# Changing a nanobody against a Sphingomonas XRE family regulator

The target is an XRE family transcriptional regulator from Sphingomonas, possibly a single domain of it: MTAPPRARLVITADMARKNLGAIAAERGITLTSLSALLGRSAAYMQQYVQRGSPKWLDPDDRLLLAKHLQVDERLLGARDPWTPGEG

The starting binder is a nanobody, numbered sequentially along its chain: QVQLQESGGGLVEAGGSLRLSCLGSGLTSSLYVMGWFRQAPGKEREFVASISRPGGDTNYADSVKGRFTISRDNAKNTVYLQMSSLKPEDTAVYYCAGLGLRFEDVWGQGTQVTVSS

Computed backbone of the complex, before any changes:
Amino acid sequence: MTAPPRARLVITADMARKNLGAIAAERGITLTSLSALLGRSAAYMQQYVQRGSPKWLDPDDRLLLAKHLQVDERLLGARDPWTPGEG
Amino acid sequence: QVQLQESGGGLVEAGGSLRLSCLGSGLTSSLYVMGWFRQAPGKEREFVASISRPGGDTNYADSVKGRFTISRDNAKNTVYLQMSSLKPEDTAVYYCAGLGLRFEDVWGQGTQVTVSS
Repeated sequence: MTAPPRARLVITADMARKNLGAIAAERGITLTSLSALLGRSAAYMQQYVQRGSPKWLDPDDRLLLAKHLQVDERLLGARDPWTPGEG
Repeated sequence: QVQLQESGGGLVEAGGSLRLSCLGSGLTSSLYVMGWFRQAPGKEREFVASISRPGGDTNYADSVKGRFTISRDNAKNTVYLQMSSLKPEDTAVYYCAGLGLRFEDVWGQGTQVTVSS
């Protein structure tokens, strides 16, 4: 057994949304710039962060944000997160 | 460089209460979600409760809802688990854990909780 089962923190949609908002705010990154990164309308990330619409980010969007921000995807709601250096 | 240290474990009678503490040191602001896990003899480690730093939202495993409360004290860099209506099935080593910007989980060393019948 080379990779034992790992207990995982369980987070809610509201936690994930607020985590993203906090990360952006603390780094001085605008929500508009994140919308542009995703190729979405300028208001997309604000609607997500402020209103929770959509409730969860699309998995492709979540992965792109996690890689761009260099954060653990679990903070954004992933159950099976991307990790650096993983095959 | 974040370290977590649990305290407050011990022996308690069924139906009783106990409060666990998790003191963080180092770059604790980097932890966006903190929580509690437990591992009983012969069982896999399981999620108990979590609390997020942004917004203070909480989440609980079904087995502890209504009996356990997770909370935080921002001034003390401490997360608490208030356990009530304890059952022998709650006997386990309880671990504090954190999830942050780094890609590694941060874990405490654990504190034993034993609930006698």

All complexes here are computed, and the binding outcomes are predictions drawn from them, not measurements.

1. S50A/N59L/E104L gives a better predicted binder and becomes the running best. In CDR2, positions 50 and 59 lose their hydrogen bonds to the target's V10 backbone, though L59 still lies against T12. Position 104 in CDR3 has no steady contact before or after, but nearby L101 gains a backbone hydrogen bond with target D72. This step cannot separate the three changes.

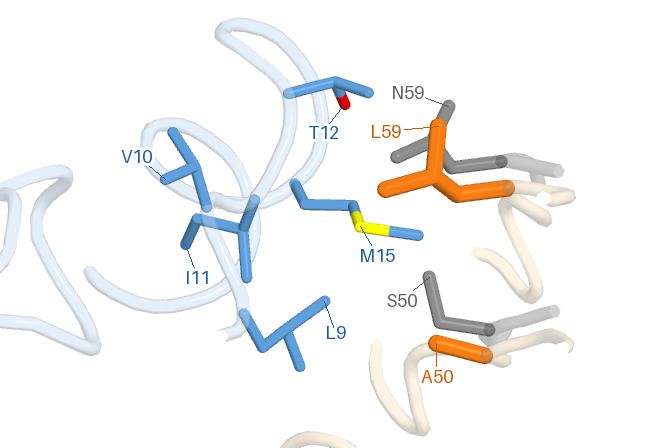
N59L and S50A beside target L9 to T12 and M15, with old side chains gray, new ones orange and target residues blue. The close-ups each come from a single predicted structure, whose polar contacts are dashed; the text follows the consensus of the predictions, so the two can differ.

2. With D57S/T58V/L99Y, computed binding goes down. S57 in CDR2 replaces a salt bridge to target K18 with hydrogen bonds to K18 and D14, while position 58 still only grazes M15. In CDR3, Y99 gives up leucine's contacts with target R74 and L75 and meets L9 instead. Losing either the charge pair or the leucine packing could be responsible.

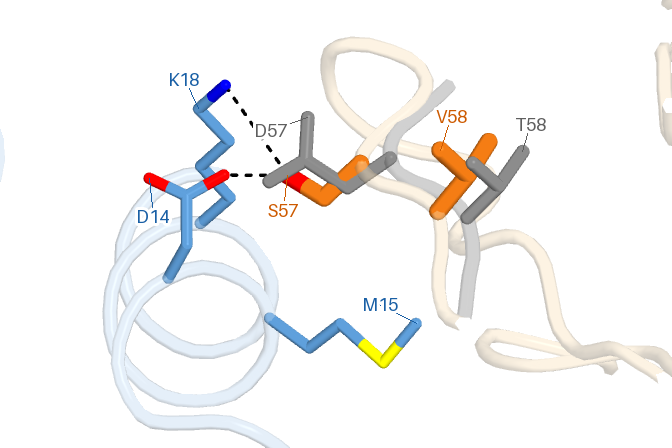
D57S and T58V with target D14, M15 and K18.

3. P54V is more likely to bind, by the model, and is carried forward. This CDR2 residue stays against the target's K18 but leaves A22, which the binder's Y32 picks up. Valine adds no contact of its own, so the benefit may come from freeing the loop of proline's backbone constraint.

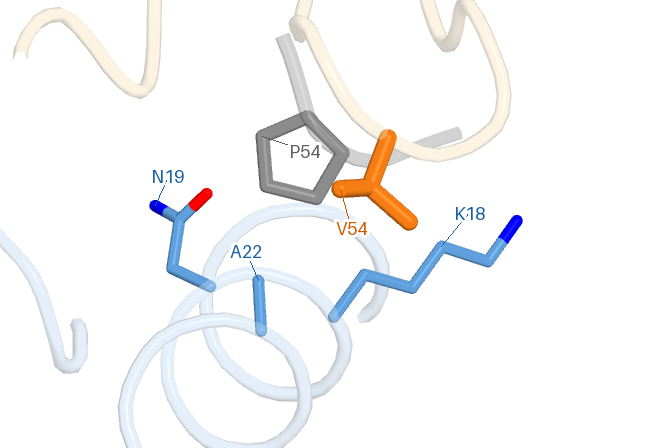
P54V with target K18, N19 and A22.

4. Y32W/D57S/D105E is a far poorer predicted binder. In CDR1, W32 spreads over target N19, A22, I23, E26 and L75 but lacks tyrosine's hydrogen bond to E26. S57 hydrogen-bonds to target D14 and loses the K18 salt bridge. E105 in CDR3 forms a new salt bridge with target R74, which does not rescue the combination.

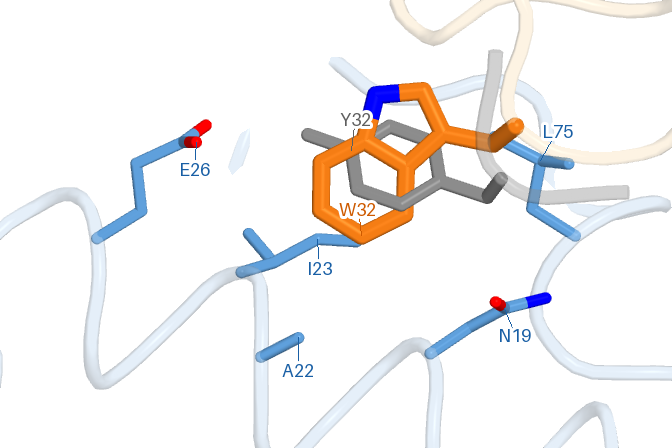
Y32W with target N19, A22, I23, E26 and L75.

5. Computed binding drops with Y32F/L101N/R102H. F32 keeps a ring against the target's I23 and L75 but has no hydroxyl for E26. N101 loses both leucine's contact with target V71 and the backbone hydrogen bond to D72, which position 102 only brushes either way. The losses at 32 and 101 are both plausible causes.

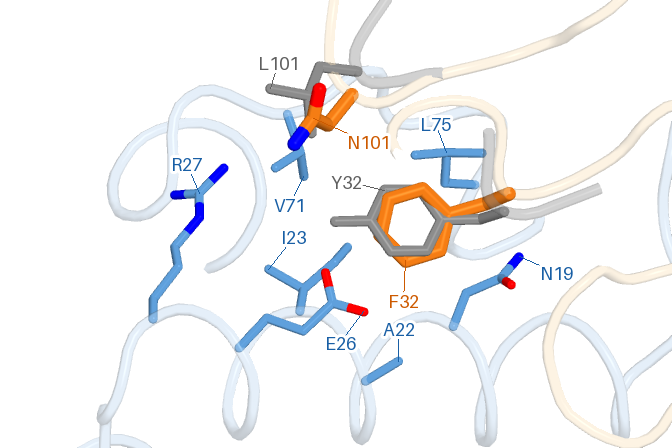
Y32F and L101N near target I23, E26, V71 and L75.

6. Y32W alone is much less likely to bind, by the model. Tryptophan again covers more of the target helix from N19 to E26 and again loses the E26 hydrogen bond. This change could by itself account for step 4. Together with F32, it suggests that the hydroxyl matters, although tryptophan's bulk may also cost something.

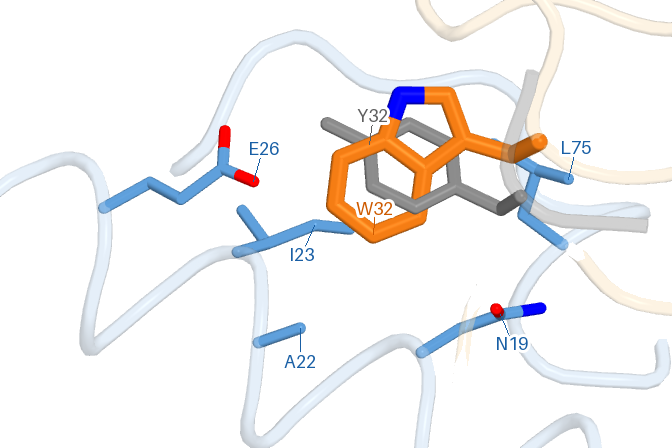
Y32W alongside target N19, A22, I23, E26 and L75.

7. S52R sends computed binding sharply down. The CDR2 serine rests against target M15, whereas arginine also reaches K18, hydrogen-bonding to its backbone and to N19. But the pose shifts, and the binder's V54 comes off K18 and D57 off M15. The likely reading is that a long side chain fits here only by displacing the binder.

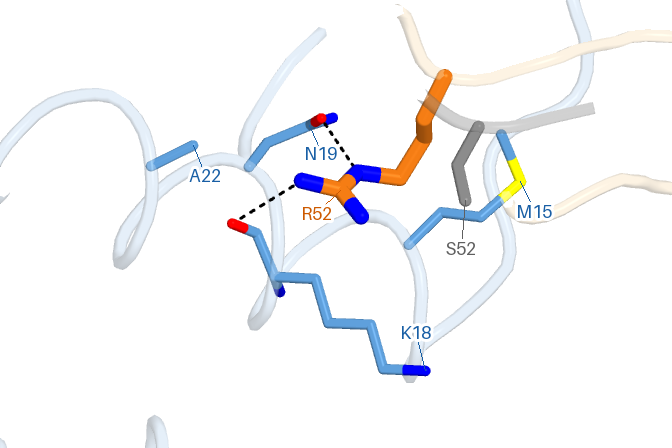
S52R with target M15, K18, N19 and A22.

8. F103G makes a better predicted binder and is the new running best. The CDR3 ring lay against target L9, D72 and R74; glycine only skims the last two, while the binder's L99 gains contact with R74. Losing a ring's packing would usually hurt, so I infer that the loop benefits from the extra room or backbone freedom.

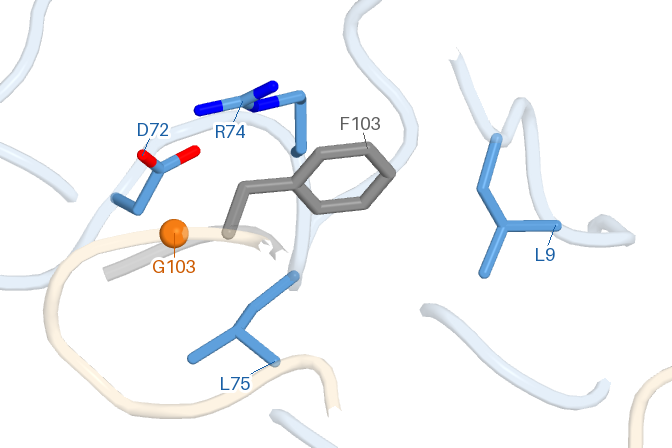
F103G with target L9, D72, R74 and L75.

9. With D57P, the design is far less likely to bind, by the model. Proline touches target M15 and K18 and removes a negative charge from beside D14, but it cannot form the K18 salt bridge. That charge pair seems to outweigh the repulsion, though proline may also strain CDR2.

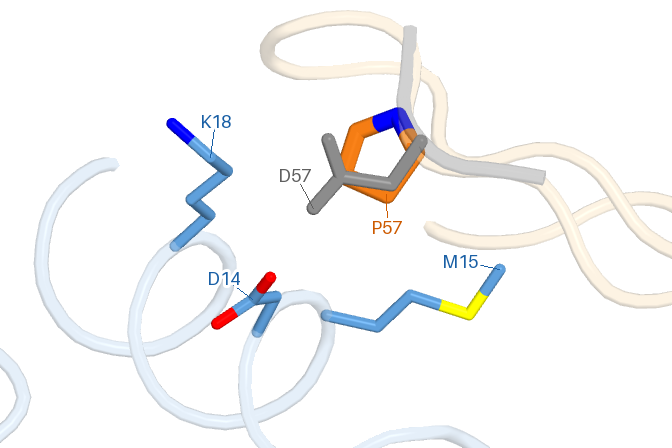
D57P with target D14, M15 and K18.

10. V33I leaves computed binding essentially unchanged and is not kept. The CDR1 valine makes only glancing contact with target L9, I11 and N19. Isoleucine reaches M15, while the binder's Y32 loses its packing against E26. The extra carbon appears tolerated, without a net benefit.

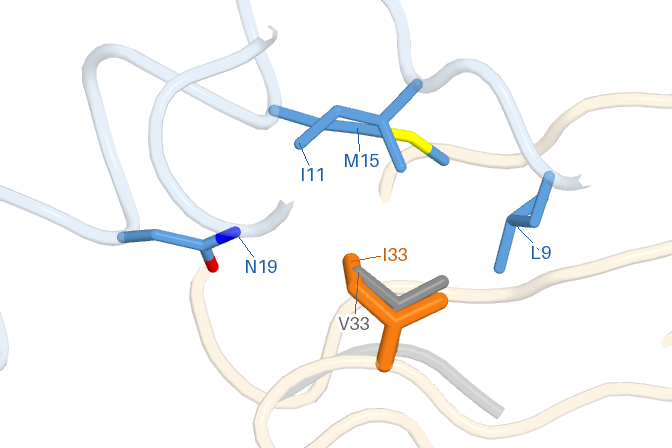
V33I with target L9, I11, M15 and N19.

11. Y32W/D57S/D105E, now on the G103 background, is a much poorer predicted binder. As in step 4, W32 loses the hydrogen bond to target E26, S57 loses the K18 salt bridge, and E105 pairs with R74. The altered CDR3 does not make this combination any more attractive.

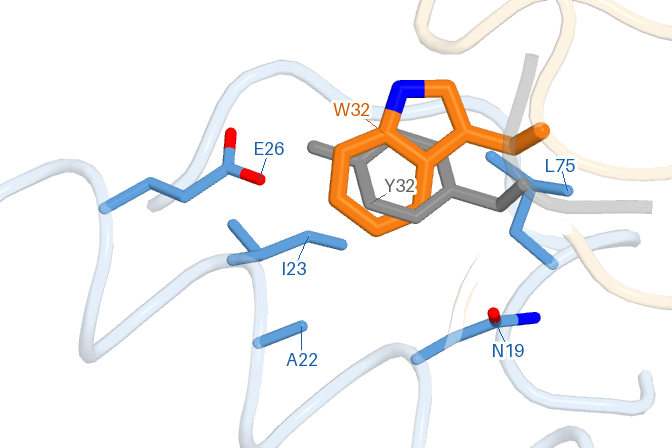
Y32W on the G103 background, with target N19, A22, I23, E26 and L75.

12. V54Q is about as likely to bind, by the model, so valine stays. Glutamine lets go of the target's K18 and finds no steady partner, while the binder's V33 gains contact with I11 and M15. Valine's contact with K18 therefore looks dispensable.

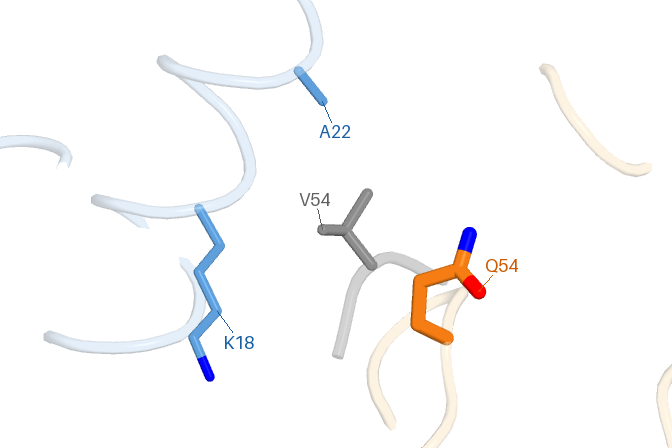
V54Q with target K18 and A22.

13. Computed binding falls steeply with G103H. Histidine loses even glycine's light touch on target D72 and R74, and the framework's F47 and W107 come away from L9 and A7. Its own contacts explain little, but with both phenylalanine and histidine faring worse than glycine, a ring here may hinder how CDR3 settles.

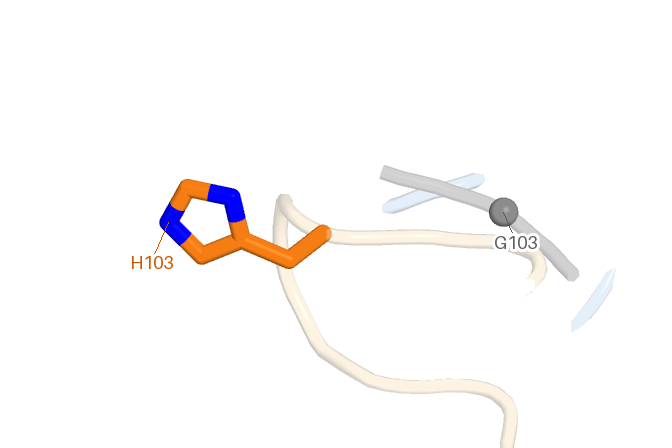
G103H, with the old binder laid onto the new pose and no target residue close enough to draw.

14. L59N, a return to the starting residue, gives a poorer predicted binder. Asparagine restores the hydrogen bond to the target's V10 backbone and still touches T12. This isolates leucine as useful in the present background, perhaps because nonpolar packing against T12 is worth more than a hydrogen bond that competes with water.

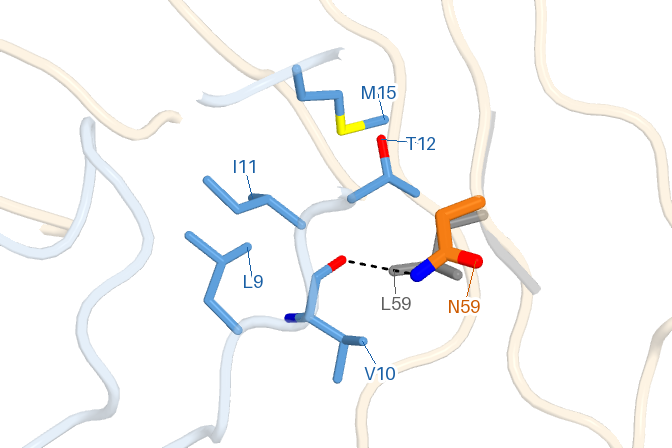
L59N with target L9 to T12 and M15.

15. V54L makes no real difference to computed binding and is not adopted. Like glutamine, leucine loses target K18 and has no steady contact. Three different side chains now perform alike, supporting the idea that step 3 gained by removing proline.

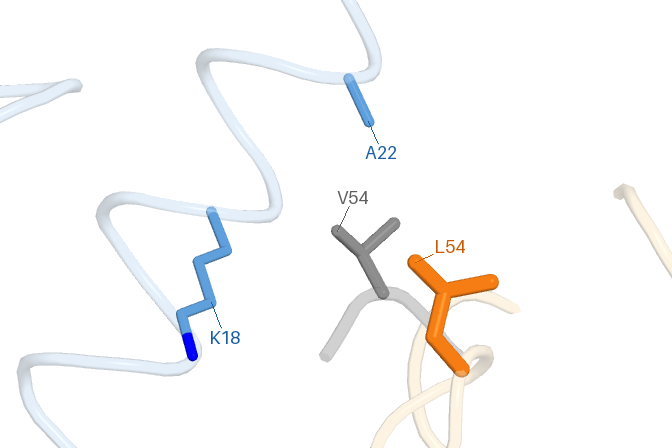
V54L with target K18 and A22.

16. V54L/L99V/R102N is far less likely to bind, by the model. L54 again sits clear of the target. V99 keeps target R74 and L75 and adds L9, while N102 still only grazes D72. Since V54L alone was neutral, suspicion falls on the CDR3 changes, but the contacts neither explain the drop nor single one out.

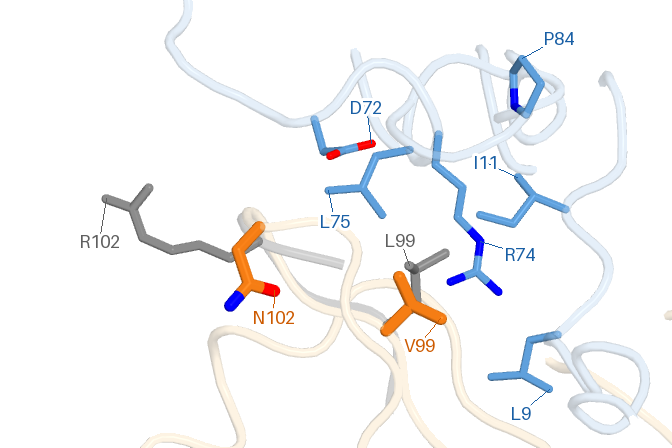
L99V and R102N near target L9, D72, R74 and L75.

The best design overall comes from step 8 and carries S50A/P54V/N59L/F103G/E104L. It is a far better predicted binder than the start, with a confidently modelled interface: QVQLQESGGGLVEAGGSLRLSCLGSGLTSSLYVMGWFRQAPGKEREFVAAISRVGGDTLYADSVKGRFTISRDNAKNTVYLQMSSLKPEDTAVYYCAGLGLRGLDVWGQGTQVTVSS

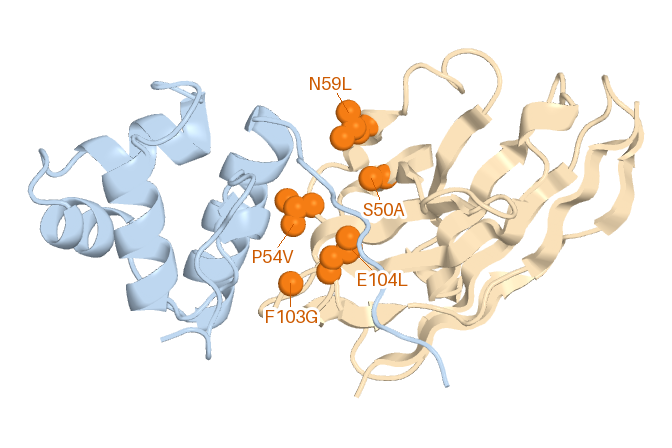
The whole final complex, with the target pale blue, the binder pale orange and side chains that differ from the start as orange spheres.

Against the target's helical face, the predictions favor tyrosine at binder position 32, lying on I23 and L75 and hydrogen-bonding to E26. They also favor aspartate at 57, paired with K18, and a small residue at 52 beside M15. The binder's R53 makes a salt bridge with E26, though it was never varied.

Elsewhere the favored contacts are largely nonpolar. Binder L59 covers T12, while F37, F47, W107 and L104 meet the target's A7 to L9 stretch. L99 lies against R74 and L75, and L101 against V71 with a backbone hydrogen bond to D72; both are worth keeping, although they were only changed in combinations.

The predictions prefer glycine at 103 and accept valine, glutamine or leucine at 54. They disfavor tryptophan at 32, arginine at 52, proline at 54 or 57, and a ring at 103, even where these touch more of the target.